Nanobody design against a Clostridium 2'-5' RNA ligase family protein

The starting design is a nanobody (VHH) that meets its target, a 2'-5' RNA ligase family protein from Clostridium, mainly through the CDR3 loop. Every structure and effect described here comes from comparing computed models, and none is measured.

Target sequence: MVVKHITTSEVNEHLKKVLDGIRPFRLTLQEIVKVDNPLGMYLFLDIKQGNKEIKKMNLKLYTGILQIYKPAWLNQETFMPHMTIGNFTSREDLNIAFKDTELIKESFSTIVDKISVEIIDENEDSIIEMEIDLRDE

Starting design: QVKLQESGGGLVQPGESLTLSCAVSVRLSIVLTMGWYRQAPGKQREMVASISLDGSTNYLDSVKGRFTVSRDNTKNTVKLQMNSLKPEDTAIYYCNARVNQYNLFPDYWGQGTQVTVSS

In silico complex, binder last:
Amino acid sequence: MVVKHITTSEVNEHLKKVLDGIRPFRLTLQEIVKVDNPLGMYLFLDIKQGNKEIKKMNLKLYTGILQIYKPAWLNQETFMPHMTIGNFTSREDLNIAFKDTELIKESFSTIVDKISVEIIDENEDSIIEMEIDLRDE
Amino acid sequence: QVKLQESGGGLVQPGESLTLSCAVSVRLSIVLTMGWYRQAPGKQREMVASISLDGSTNYLDSVKGRFTVSRDNTKNTVKLQMNSLKPEDTAIYYCNARVNQYNLFPDYWGQGTQVTVSS
Repeated sequence: MVVKHITTSEVNEHLKKVLDGIRPFRLTLQEIVKVDNPLGMYLFLDIKQGNKEIKKMNLKLYTGILQIYKPAWLNQETFMPHMTIGNFTSREDLNIAFKDTELIKESFSTIVDKISVEIIDENEDSIIEMEIDLRDE
Repeated sequence: QVKLQESGGGLVQPGESLTLSCAVSVRLSIVLTMGWYRQAPGKQREMVASISLDGSTNYLDSVKGRFTVSRDNTKNTVKLQMNSLKPEDTAIYYCNARVNQYNLFPDYWGQGTQVTVSS
């Protein structure tokens, strides 16, 4: 296997190409999910609408020059899109927060019309490198 | 939360067979890898057999041809068929599962079941 040296410019051009033609789509977040496992304690909002679009887009990213970087576990069945709304270090705090929120039935919807490309700096802060609009034409 | 329970261990004579079973408390469709490990007294735990979500299997060289791992998604169980058992196979056998929980892949372990092959 040959590992290619890939520049940031080549990645950005690839992303523009594979995302070209992807139309804006509706994203609906609904249902609080508690995760308590050896790797962490979280509250998530699950995705009720837009899952298929996010999964499809995610797999398109791992084509061409990025194909060799696709994690072996990653496919349309195993990728679980979600939104993190809480990260906890105490199980008591997690359980209190979940109990306070689990009856929320409201959904949160938006139209996804752009994708941000971010670089994570040494402070683990996100720096937006570019934005790609999701428009026909 | 995710619980694994082994069964089927026991005392047998050389050349006999045993079937180990592992009951898993979650759907196997979210379990990326199931495996059987063993640990003899004074030795390190070693992988004996594993089966991935796609059905591919791996075996420790010393058990190839004698042991078969399988999964039954309808019963949420993983089995290890152990044939032609030898005294060297004596160990506590542990079930392991690597589970997909929102793109986190924690490992879960059973409590173990003793297999003893008399010498």

Numbering is sequential along each chain and follows no antibody scheme. The binder's CDR3, from Asn100 to Tyr108, lies across target strands bearing Val33, Val35, Asn37, Tyr42 and Phe44, and loops bearing Pro38, Leu39, Trp73 and Thr78 to His82. Binder Leu32, in CDR1, also touches target Trp73. Each mutant alters the working design, the best binder so far, and is compared with it.

1. Problem: Binder Leu53, in CDR2, grazes target Thr78, and Phe105, in CDR3, rests on target Trp73. Which way does predicted affinity move with p.Leu53Glu and p.Phe105Leu?

Solution: Upward, and both join the working design. Leu105 keeps the Trp73 contact, while Glu53 sits near the like charge of target Glu77. Binder Tyr102 gains a hydrogen bond to target Asp46, and binder Ile30 meets target Thr78. The loops may settle better, but neither mutation can be credited alone.

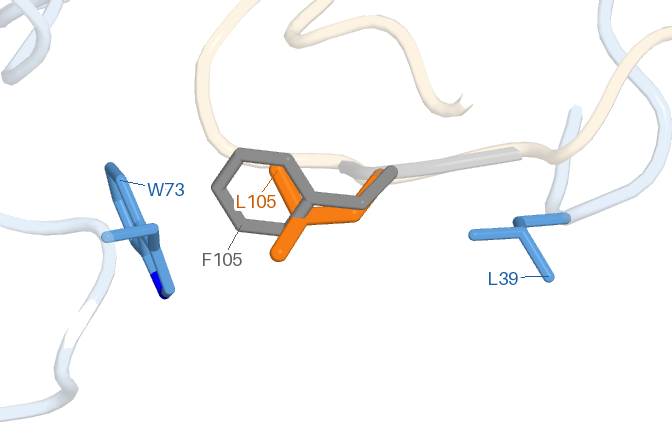
Position 105 in p.Phe105Leu, with the old side chain gray, the new one orange, and target Leu39 and Trp73 blue. Here and below, any dashes link polar atoms that lie close in one sampled model; the discussion ignores those that don't recur across predictions.

2. Problem: Binder Asn103, in CDR3, touches target Trp73, Phe79 and Met80 and hydrogen-bonds to the Met80 backbone. Would dropping p.Asn103Tyr mean missing a better binder?

Solution: No, drop it; predicted binding declines sharply, with no reliable placement on the target. The ring is probably too bulky to reproduce the small amide's fit and hydrogen bond.

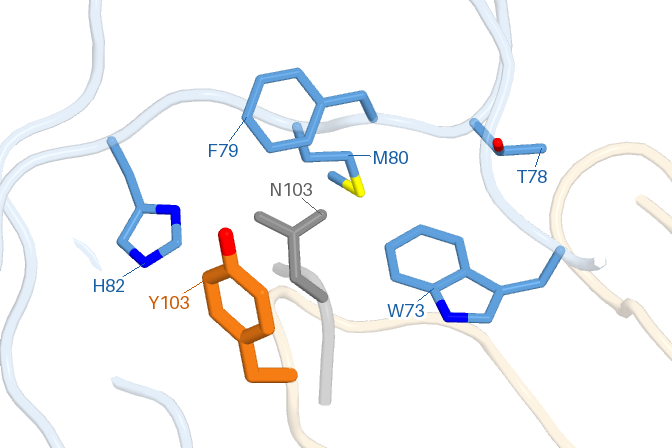
Mutation p.Asn103Tyr, overlaid on the earlier pose near target Trp73, Phe79 and Met80.

3. Problem: Binder Leu32 lies against target Trp73 and Thr78, and Asn103 bonds to the target's Met80 backbone. Should I expect p.Leu32Phe with p.Asn103Tyr to boost binding?

Solution: No, expect a steep decline and no dependable pose. Tyr103 does as much alone, so we learn only that Phe32 does not rescue it.

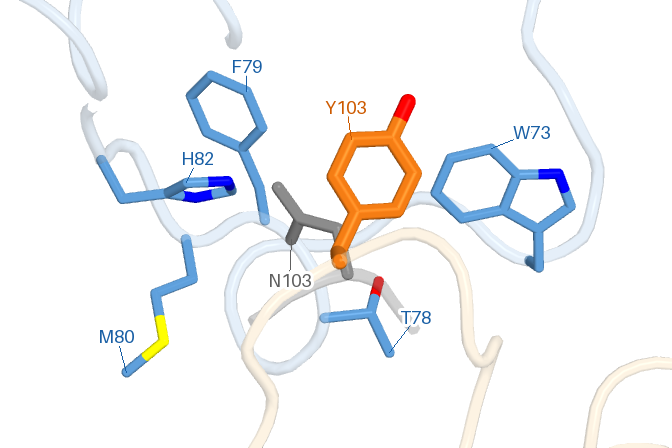
Mutation p.Asn103Tyr beside target Trp73, Phe79 and Met80.

4. Problem: Binder Ile30, in CDR1, contacts target Thr78, and Leu105 contacts target Trp73. Do p.Ile30Val and p.Leu105Pro help, hurt or leave predicted binding unchanged?

Solution: They hurt badly, leaving the pose uncertain. Valine may be too short to reach Thr78, but this pair cannot tell us which mutation is responsible.

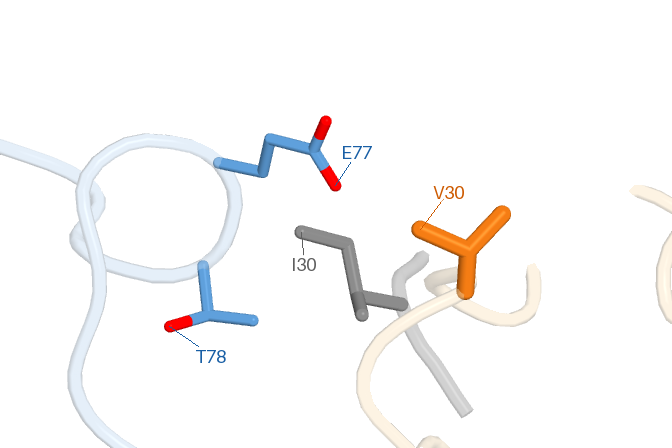
Mutation p.Ile30Val, overlaid on the earlier pose near target Glu77 and Thr78.

5. Problem: Binder Gln101 hydrogen-bonds to target Asn37. Binder Tyr102 covers target Val33, Val35, Phe44, Met80 and His82 and bonds to Asp46. In your opinion, do p.Gln101Leu and p.Tyr102Thr push predicted affinity up or down?

Solution: Far down, with no convincing complex. Leucine's side chain cannot hydrogen-bond and threonine cannot span the ring's patch, so either could be the cause.

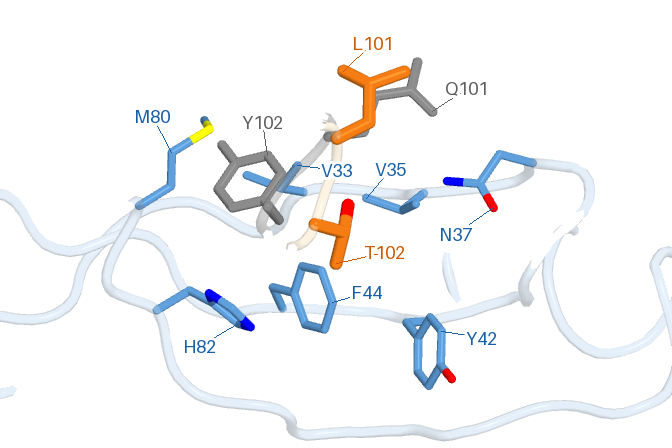
Mutations p.Gln101Leu and p.Tyr102Thr, overlaid on the earlier pose near target Val35, Asn37 and Phe44.

6. Problem: In the binder's CDR3, Leu105 leans on target Trp73 and Tyr108 on target Pro38. Where does predicted affinity go with p.Leu105Ile and p.Tyr108Ser?

Solution: Steeply downward, and no pose is trustworthy. Serine may forfeit favorable packing between ring and proline, or isoleucine's branch may strain the loop.

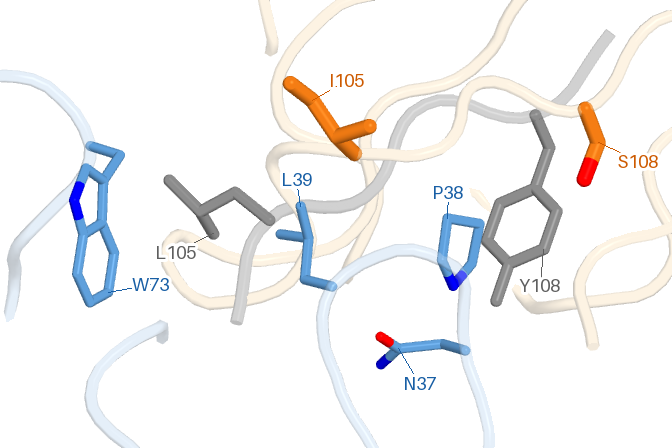
Mutations p.Leu105Ile and p.Tyr108Ser, overlaid on the earlier pose near target Pro38 and Trp73.

7. Problem: Binder Leu28 and Ser29, in CDR1, make no lasting target contact. Would skipping p.Leu28Lys with p.Ser29Ala mean missing a better binder?

Solution: Yes, predicted binding improves, and both enter the working design. Lys28 forms salt bridges with target Glu31 and Asp46 and touches Val33, despite the target's positive Lys48 nearby. Ala29 only brushes target Met80. Charge pairing is the likely reason, though the lysine is not tested alone.

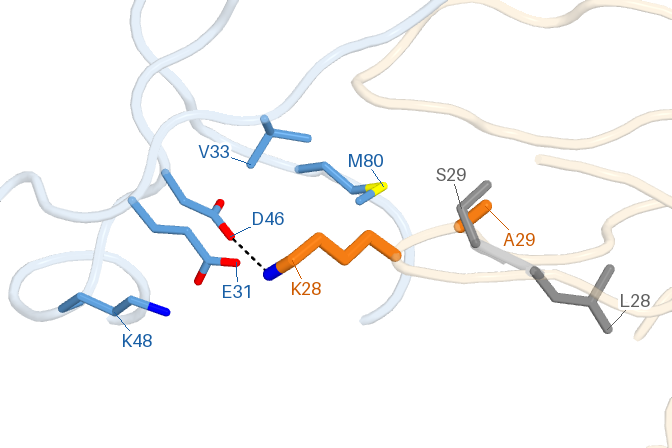
Mutations p.Leu28Lys and p.Ser29Ala near target Glu31, Asp46 and Met80, with the old binder overlaid on the new pose.

8. Problem: Binder Leu105 still rests on target Trp73. Should I expect p.Leu105Pro alone to boost binding?

Solution: Yes, a boost is predicted, and the working design adopts it. Pro105 keeps the Trp73 contact. Binder Arg98 now reaches Trp73 too, binder Asn103 meets target His82, and the backbone of binder Leu104 hydrogen-bonds to target Asn37. Proline may brace CDR3 in a fitting shape. Mutant 4's decline therefore probably reflects Val30, or proline's dependence on the newer CDR1 residues.

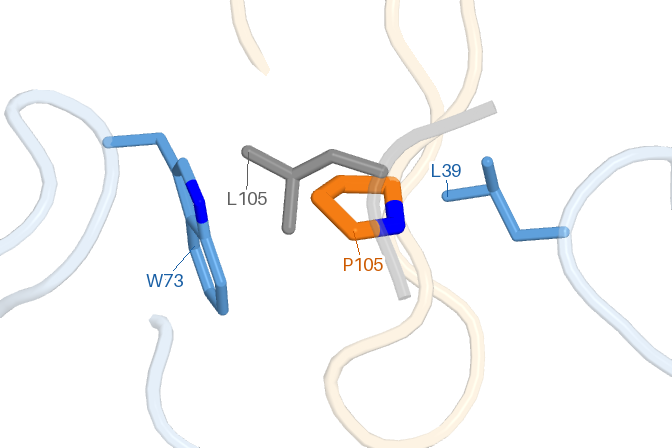
Mutation p.Leu105Pro beside target Leu39 and Trp73.

9. Problem: Binder Tyr102 spans the target's patch around Val35 and Phe44 and bonds to its Asp46. How does p.Tyr102Arg rate for predicted binding: helps, hurts or neutral?

Solution: It hurts greatly, and the binder finds no clear position. Although arginine could in principle pair with Asp46, a flexible, charged chain probably suits this largely nonpolar surface poorly.

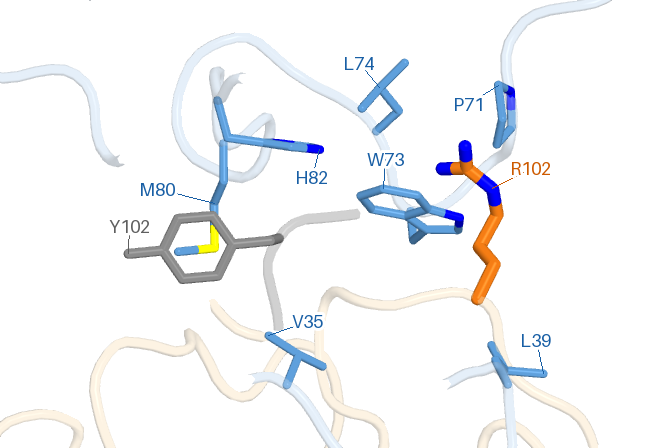
Mutation p.Tyr102Arg, overlaid on the earlier pose near target Val35, Trp73 and His82.

10. Problem: Binder Ala29 just skims target Met80. Would you say p.Ala29Phe pushes predicted affinity up or down?

Solution: Neither, it seems, so Ala29 stays. The ring finds no stable contact, which suggests this position contributes little. Binder Lys28 loses target Val33 and Asp46 at no evident net cost, so its remaining bridge to target Glu31 may suffice.

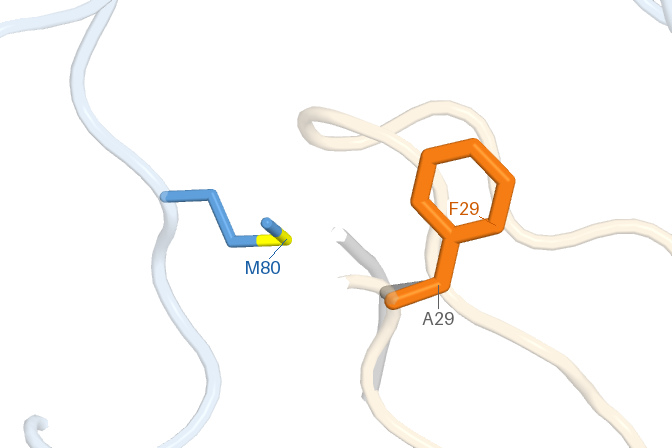
Mutation p.Ala29Phe beside target Met80.

11. Problem: Binder Ile30 touches target Thr78 and Met80, and Asn103 nestles among target Trp73, Phe79, Met80 and His82. Which way does predicted affinity move with p.Ile30Glu and p.Asn103Thr?

Solution: Sharply downward, with no credible pose. Glutamate puts charge in a packing position, and threonine may miss the Met80 backbone; either could be responsible.

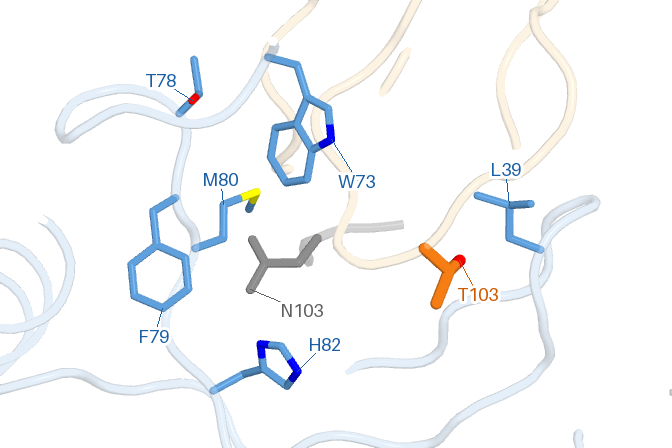
Mutation p.Asn103Thr, overlaid on the earlier pose near target Trp73, Met80 and His82.

12. Problem: Binder Arg98 and Pro105, both in CDR3, press on target Trp73. Would dropping p.Arg98Leu with p.Pro105Glu mean missing a better binder?

Solution: No, predicted binding falls a long way. Leu98 makes no consistent contact, Glu105 only grazes target Leu39 and Trp73, and binder Leu32 loses Trp73 as well. Weaker packing around the tryptophan probably outweighs a new salt bridge from binder Arg27 to target Glu31.

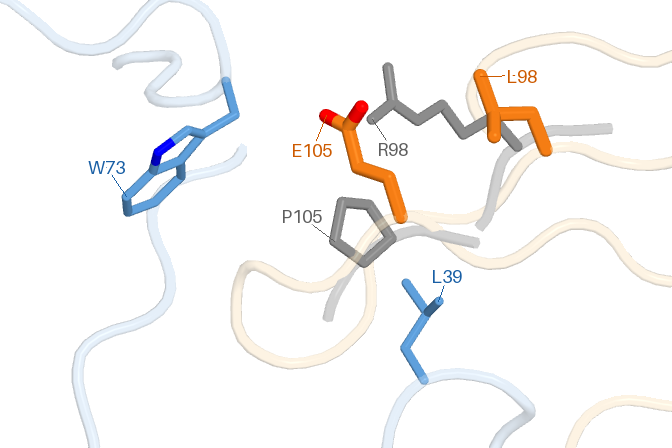
Mutations p.Arg98Leu and p.Pro105Glu beside target Leu39 and Trp73.

13. Problem: Binder Tyr102 and Asn103 both touch target Met80 and His82, and each hydrogen-bonds to the target. Should I expect p.Tyr102Arg with p.Asn103Ile to boost binding?

Solution: No, expect a severe decline and an unresolved pose. Arg102 is enough for this in mutant 9, so isoleucine's own effect is hidden.

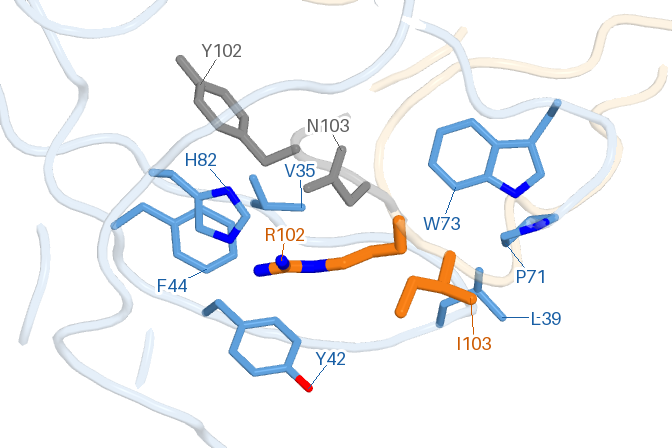
Mutations p.Tyr102Arg and p.Asn103Ile, overlaid on the earlier pose near target Phe44, Trp73 and His82.

14. Problem: Binder Arg98 contacts target Trp73, while Leu104 sits against target Leu39, Tyr42 and Phe44 and bonds to Asn37 through its backbone. Are p.Arg98Leu and p.Leu104Ile predicted to help, hurt or be neutral?

Solution: They hurt. Ile104 preserves those contacts, but Leu98 scarcely reaches Trp73, so losing arginine's long chain is the likelier cause. Mutant 12 shares Leu98 and falls further, suggesting that Glu105 carries its own cost.

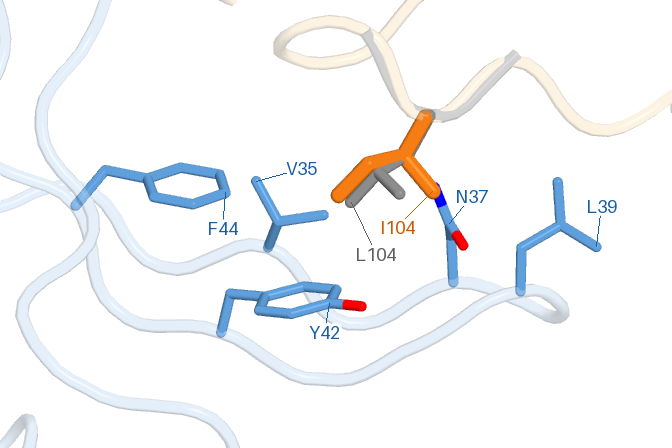
Mutation p.Leu104Ile beside target Asn37, Leu39, Tyr42 and Phe44.

15. Problem: Binder Tyr102 covers the target's strands and bonds to its Asp46, and binder Pro106 touches target Asn37, Pro38 and Leu39. Do you think p.Tyr102Leu and p.Pro106Lys push predicted affinity up or down?

Solution: Down. Leu102 keeps target Phe44 and His82 but shifts toward Leu39 and Tyr42, losing the Asp46 bond. Lys106 retains only Leu39. The binder contacts gained in mutant 8 also vanish, so either mutation may be reshaping CDR3.

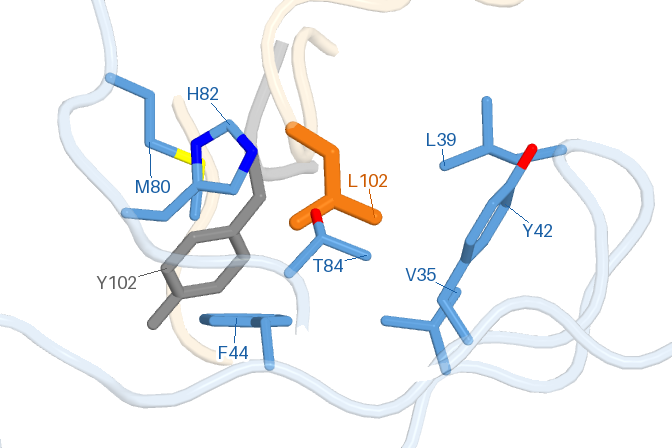
Mutation p.Tyr102Leu beside target Leu39, Tyr42, Phe44 and His82.

16. Problem: Binder Asn103 bonds to the target's Met80 backbone, flanked by target Trp73, Phe79 and His82. Where does predicted affinity go with p.Asn103Gln?

Solution: Downward. Glutamine keeps the hydrogen bond and the aromatic neighbors but stops packing against Met80. The amide apparently suits this site, while the extra carbon spoils the fit.

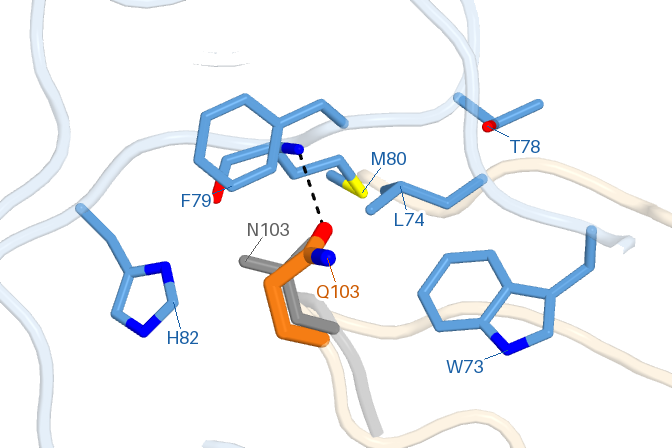
Mutation p.Asn103Gln beside target Trp73, Phe79, Met80 and His82.

17. Problem: Binder Asn100, in CDR3, touches target Trp73 and hydrogen-bonds to the target's Thr78 backbone. Would leaving out p.Asn100Phe mean missing a better binder?

Solution: No, predicted binding drops heavily, and no secure pose emerges. Phenylalanine's side chain cannot make that bond and probably crowds the loop.

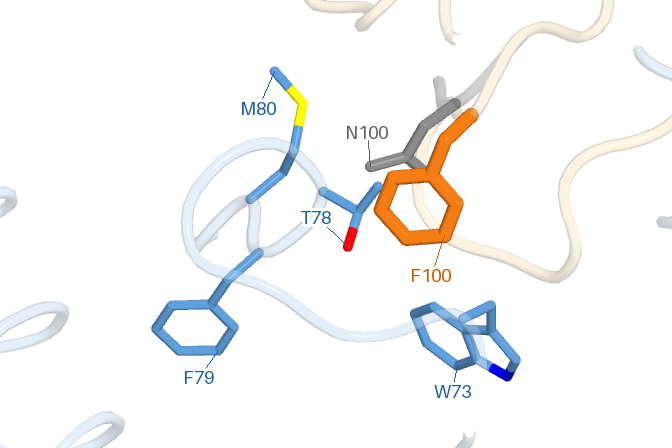
Mutation p.Asn100Phe, overlaid on the earlier pose near target Trp73 and Thr78.

The best design overall is mutant 8, which differs from the start by p.Leu28Lys, p.Ser29Ala, p.Leu53Glu and p.Phe105Pro. It is predicted to bind far better than the start, with moderate confidence in the modelled interface.

Final design: QVKLQESGGGLVQPGESLTLSCAVSVRKAIVLTMGWYRQAPGKQREMVASISEDGSTNYLDSVKGRFTVSRDNTKNTVKLQMNSLKPEDTAIYYCNARVNQYNLPPDYWGQGTQVTVSS

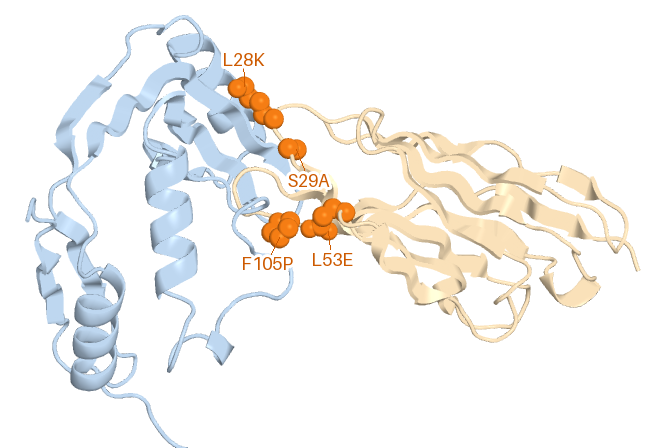
The whole final complex, with the target pale blue, the binder pale orange and side chains that differ from the start as orange spheres.

The predictions favor a binder whose CDR3 carries the interface. Its core is Tyr102, covering the target's nonpolar strand patch and bonding to Asp46, with short amides at binder positions 100 and 103 bonding to the target's Thr78 and Met80 backbone. Proline is favored at binder position 105, against target Trp73. With less certainty, since the evidence comes from paired mutations, the models favor Lys28 facing the target's acidic residues, Arg98 along its Trp73, and keeping the binder's Ile30, Gln101, Pro106 and Tyr108.

The predictions disfavor rings at binder positions 100 and 103, a longer amide at 103, arginine at 102 and probably glutamate at 105. Extra bulk at position 29 brings no predicted gain.